Substitutions in a minibinder against a winged helix-turn-helix regulator

The starting design was a 63-residue minibinder that laid two helices against a mostly helical face of a winged helix-turn-helix transcriptional regulator from Eubacteriales. All structures and binding changes described here were predicted by computation, and none was observed experimentally.

Target sequence: MDAARATVKKAGENVFLSQMEYRLLLMFMRNQGKVFTREEILSIVWEDSSQFLHRNTLTVYIKRLRQKLEDNPNEPEILKTIRETGYYIDR

Starting design: DEEELEELIEEERDLLMALPQLTFILYSAIKRGASEDYVRGIIEDIVEISEDFIEVVRRRLAQ

On binder helix 1, E11 paired with target K63, and L15, M17 and A18 rested on target V60, N56 and T57, respectively. Binder Q21, F24 and I25 met the target stretch around F52 and L53, and binder R32 reached target E47 and D48. On helix 2, Y38, I42 and D45 gathered around target M20, while binder E48 and I49 faced target R64. Each variant was compared with its parent, the best design at that point. All substitutions were in the binder.

(1) Q21L+L22K changed adjacent residues in helix 1. Q21 had lain against target L53 and H54, hydrogen bonding to the H54 backbone and to target N56 and T57, while L22 only grazed target L53 and Y61. Carrying Q21L+L22K, the binder was predicted to interact far more weakly than the parent, and no reliable complex emerged. Leucine cannot form glutamine's hydrogen bonds, and lysine brought charge near hydrophobic side chains, so either could have been responsible.

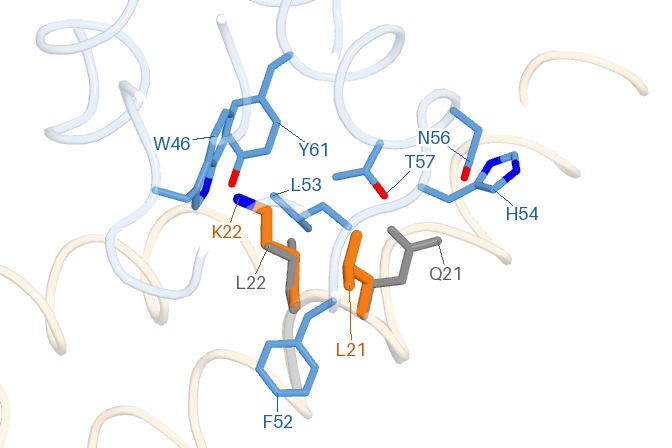
Q21L+L22K laid onto the parent's pose near target F52, L53, H54, N56, T57 and Y61, with old side chains gray, new ones orange and target residues blue. Each close-up shows one of several predicted models, with close polar atoms joined by dashes; some don't hold up in repeat predictions, and the text doesn't count them.

(2) F24K+I25A replaced two hydrophobic helix 1 residues that touched target F52, with I25 also reaching target L53. This variant was predicted to bind more tightly and became the parent. K24 and A25 both still met target F52, now joined by binder Q21 and S28, although I42 left target M20 and E48 lost its salt bridge to target K68. Reduced bulk may have let the helix settle around the target's aromatic ring, but the substitutions were not tested separately.

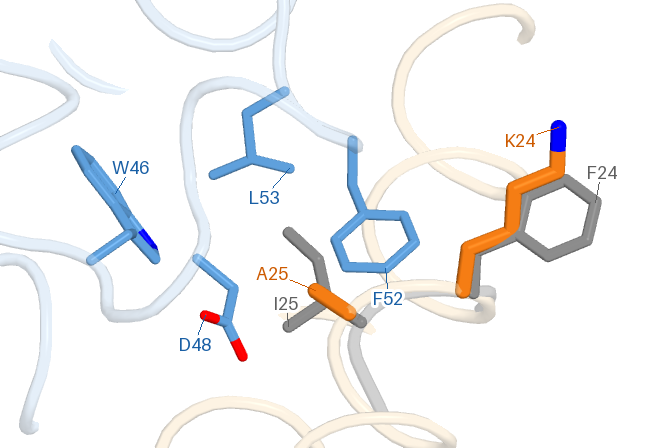
F24K+I25A beside target W46, D48, F52 and L53.

(3) Q21I+G41T replaced the glutamine bonded to target H54, N56 and T57, along with a helix 2 glycine that skimmed target Q19 and M20. With both in place, predicted engagement was far worse than the parent's, and the binder could not be placed with confidence. Lost hydrogen bonds were a plausible cause, as was crowding by the branched threonine.

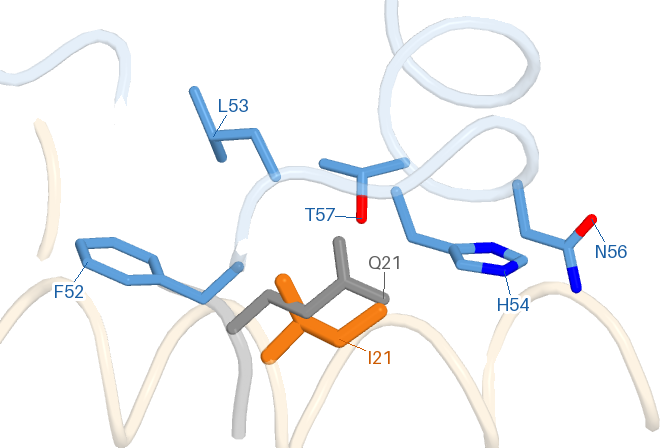
Q21I with target F52, L53, H54, N56 and T57.

(4) Q21W+D45V altered the same glutamine and helix 2 residue D45, which had hydrogen bonded to target S18 and Y61 and touched target M20. This form was expected to grip the target far less tightly, and its binding mode was unresolved. Hydrophobic replacements on both helices probably left polar target groups without partners.

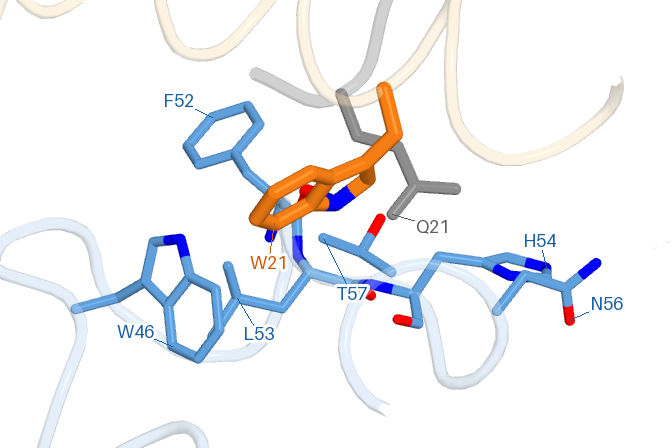
Q21W with target W46, F52, L53, H54, N56 and T57.

(5) R32L+E44V exchanged the helix 1 arginine that formed salt bridges with target E47 and D48, and a helix 2 glutamate with no persistent contact. According to the prediction, the binder was about as good at holding the target as before, and the parent was retained. L32 made no lasting contact, V44 brushed target A4, and binder Y38 moved its hydrogen bonding from the target E47 backbone to target S49 and the W46 backbone. The salt bridges appeared dispensable, unless other shifts offset their loss.

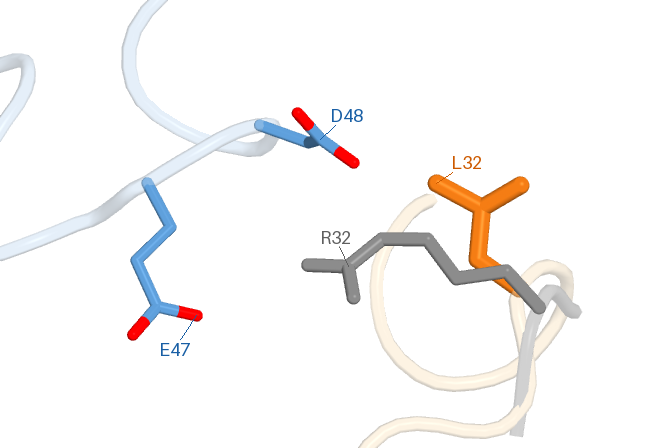
R32L opposite target E47 and D48.

(6) L22F+Y38I changed L22, which rested on target Y61 in this parent, and Y38, which lay against target M20, R23, W46 and E47 and bonded to the E47 backbone. The modelled interaction lost much of its strength, leaving no dependable arrangement. Isoleucine lacks tyrosine's reach and hydroxyl, and phenylalanine may have been too large at position 22.

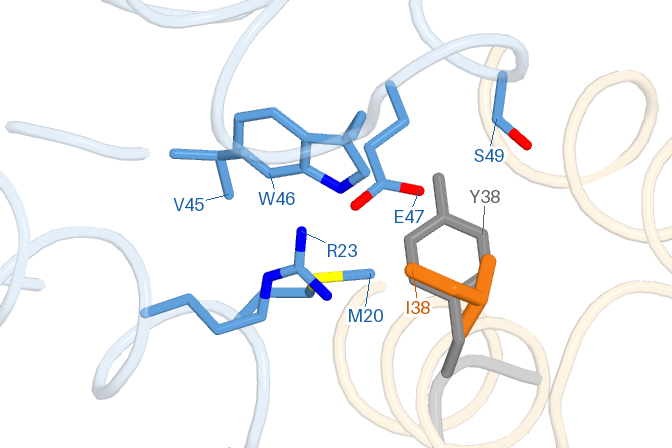
Y38I among target M20, R23, V45, W46, E47 and S49.

(7) A18M+E48Q replaced a helix 1 alanine seated on target T57 and a helix 2 glutamate paired with target R64, though close to the like-charged target E21. Carrying these substitutions, the binder formed a far weaker predicted interaction. M18 reached target V60 and Y61, and Q48 had no stable partner. Binder D14 and M17 lost their contacts with target N56, and L15 left target V60. This suggested that methionine wedged helix 1 away, although the missing salt bridge may also have mattered.

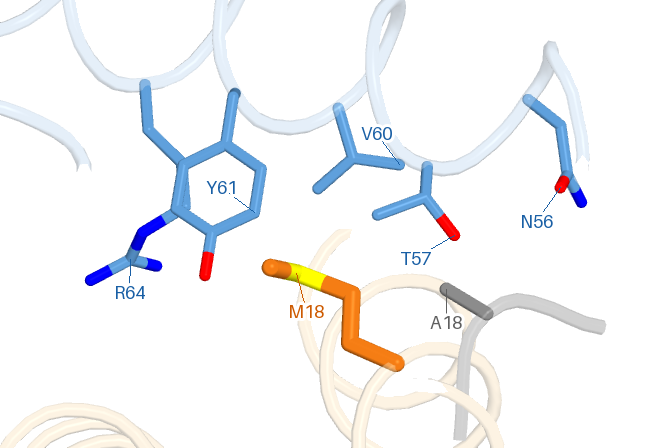
A18M near target N56, T57, V60, Y61 and R64.

(8) L22F+D45L changed two residues touching target Y61, of which D45 also hydrogen bonded to that tyrosine and to target S18. Binding was computed to be far looser than the parent's, with no credible docked structure. Leucine resembles aspartate in shape but cannot accept its hydrogen bonds. Because L22F was also present in variant 6, the added ring remained a possible cause too.

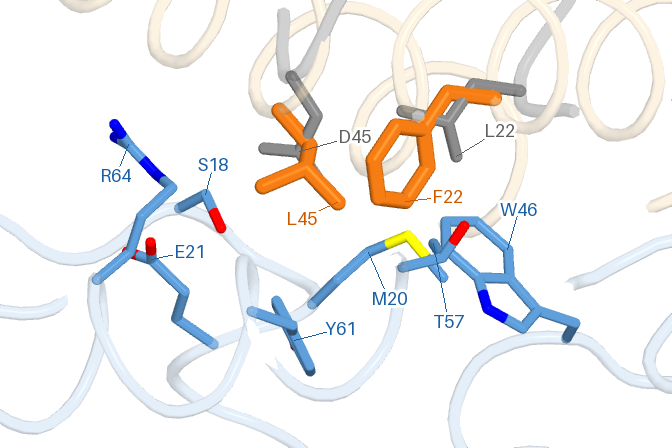
L22F+D45L near target S18, M20, W46, T57 and Y61.

(9) S28Y+G41A enlarged two small residues. On helix 1, S28 had hydrogen bonded to target D48 and touched target F52, while G41 lay lightly against target Q19 and M20. With S28Y+G41A in place, the target was predicted to be engaged better, and this variant became the parent. Y28 lay against target D48 and F52, A41 met target Q19, and binder I49 gained target Y61, although binder Q21 and A25 drew away from target F52. Either new side chain may have filled unused space.

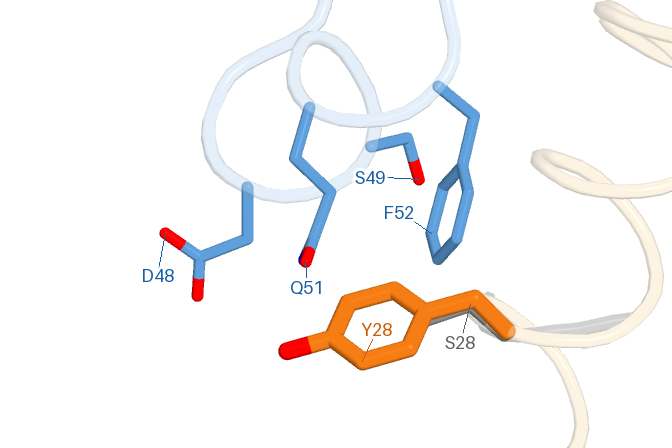
S28Y beside target D48, S49, Q51 and F52.

(10) Q21N+Y38D shortened the amide bonded to target H54, N56 and T57, and replaced the tyrosine that now touched target M20 and R23 and bonded to the target W46 backbone. This form was predicted to grip far less tightly, and its placement was uncertain. Asparagine may have been too short to reach glutamine's partners, while aspartate offered no aromatic surface to target M20.

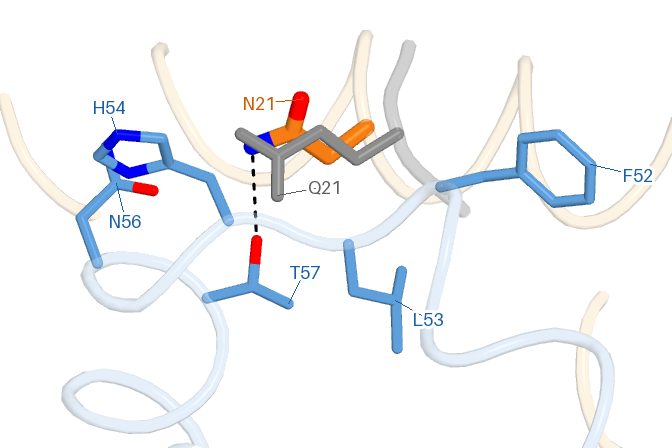
Q21N with target F52, L53, H54, N56 and T57.

(11) D45N+I49L made two conservative changes in helix 2, where D45 bonded to target S18 and Y61 and I49 sat on target V60 and Y61. According to the prediction, the binder became far worse at holding the target, and no trustworthy contacts could be read. The hydrogen bonds may have required a charged acceptor, or the hydrophobic patch may have suited isoleucine's particular branching.

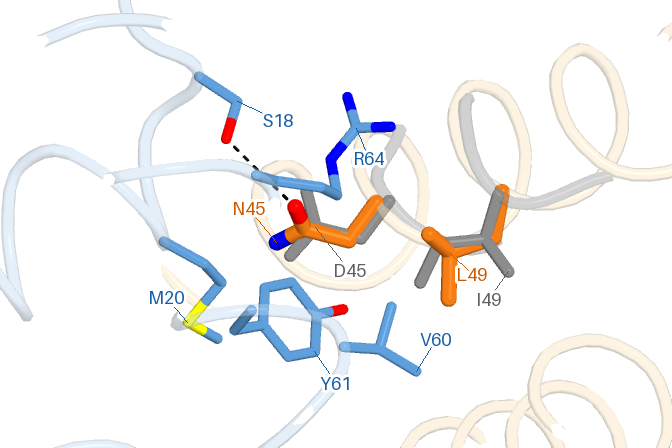
D45N+I49L facing target S18, M20, V60, Y61 and R64.

(12) Y38Q+D52P replaced the tyrosine beside target M20, R23 and W46, and a helix 2 aspartate paired with target R64. The computed interaction lost a great deal of strength against the parent, without a well-defined bound position. Loss of the ring could have explained this, but proline also removed a charge and probably distorted the helix.

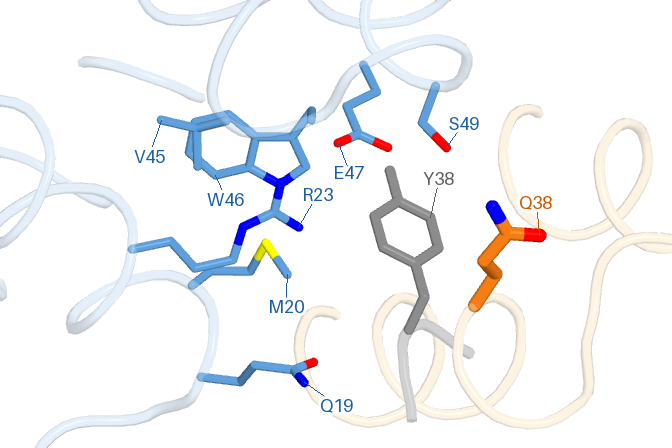
Y38Q among target Q19, M20, R23, W46, E47 and S49.

(13) E11D+L22Q shortened the helix 1 glutamate paired with target K63 and changed a leucine in marginal contact with target L53, T57 and Y61. Carrying E11D+L22Q, the binder was expected to interact far more weakly, and no convincing complex was obtained. The leucine's slight contacts did not explain so large a change. It may have supported packing between the binder's helices, or aspartate may have fallen short of target K63.

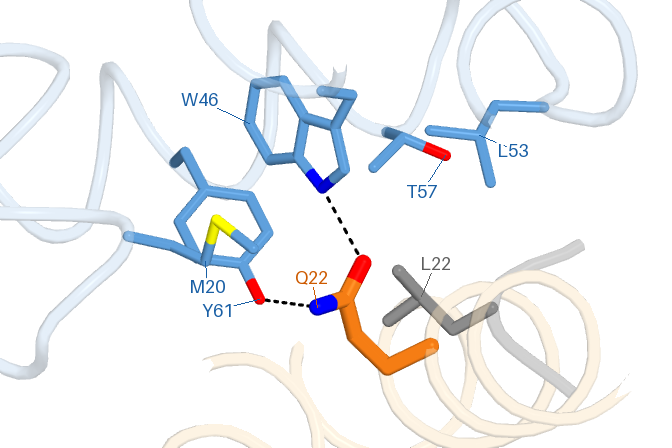
L22Q near target M20, W46, L53, T57 and Y61.

(14) D45M+E48R replaced two helix 2 acids. D45 had bonded to target S18 and Y61, and E48 had formed salt bridges with target R5 and R64 while lying near target E21. Predicted binding was far looser than the parent's, and the geometry remained undetermined. Methionine could not reproduce the carboxylate's hydrogen bonds, and the target's arginines may have repelled R48 despite the nearby acid.

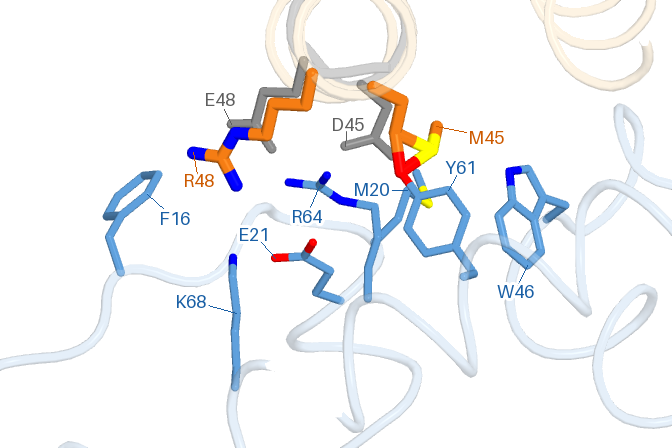
D45M+E48R near target M20, E21, Y61, R64 and K68.

(15) E44Y+D52E changed E44, which had no consistent partner on the target, and lengthened the acid paired with target R64. With both in place, predicted engagement was better than the parent's, and the substitutions were kept. Y44 lay across target A4, R5 and S18, and E52 preserved the bridge to target R64, while binder E48 lost its bridge to target R5. The ring's added packing seemed the likelier cause, since the smaller valine in variant 5 had scarcely reached this patch, but D52E could have contributed.

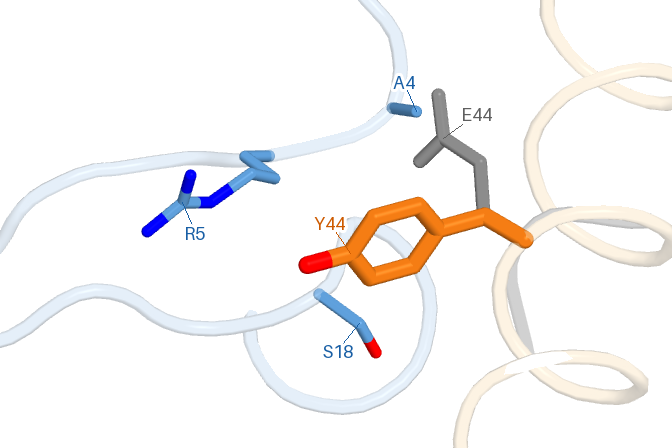
E44Y beside target A4, R5 and S18.

(16) M17V+Y38A replaced the helix 1 methionine lying on target N56 and the tyrosine that touched target M20 and bonded to target S49 and the W46 backbone. This form was predicted to grip far less tightly than the parent and could not be positioned reliably. As with isoleucine, aspartate and glutamine at position 38, loss of the phenolic ring was a plausible cause, although valine's shorter reach and lower helix propensity may also have counted.

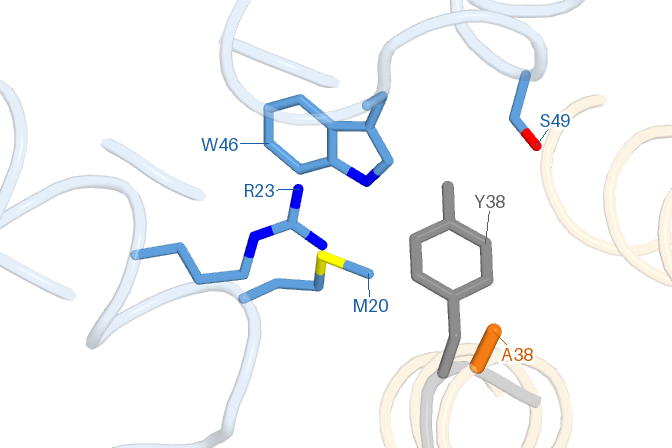
Y38A with target M20, R23, W46 and S49.

The best design was variant 15, which carried F24K+I25A+S28Y+G41A+E44Y+D52E. It was predicted to bind far better than the starting design, with a confidently modelled interface.

Final design: DEEELEELIEEERDLLMALPQLTKALYYAIKRGASEDYVRAIIYDIVEISEEFIEVVRRRLAQ

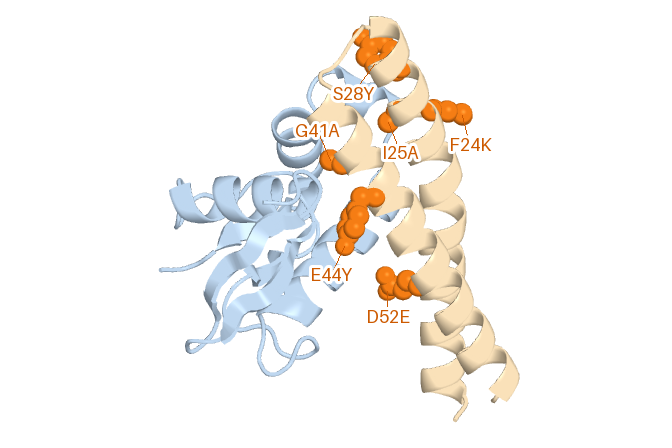
The final complex, with the target pale blue, the binder pale orange and side chains that differ from the start as orange spheres.

The predictions favored a binder with a polar anchor on each helix: glutamine at 21 for target H54, N56 and T57, and aspartate at 45 for target S18 and Y61. They also favored tyrosine at 38, offering a ring to target M20 and hydrogen bonds to the target around W46 and S49. Every variant that altered one of these residues fared far worse, even with a conservative replacement, although each carried a second substitution that prevented firm attribution.

Around this core, the favored binder had alanines at 18, 25 and 41, lysine at 24 against target F52, leucine at 22, and isoleucine at 49 on target V60 and Y61. Tyrosines at 28 and 44 extended the packing, and glutamates at 11, 48 and 52 complemented target K63 and R64, whereas arginine at 32 appeared optional. Within the limits of paired substitutions, the predictions argued against replacing the anchors or Y38, adding bulk at 18, placing polar or aromatic residues at 22, removing the negative charge facing target R64, and putting proline into helix 2.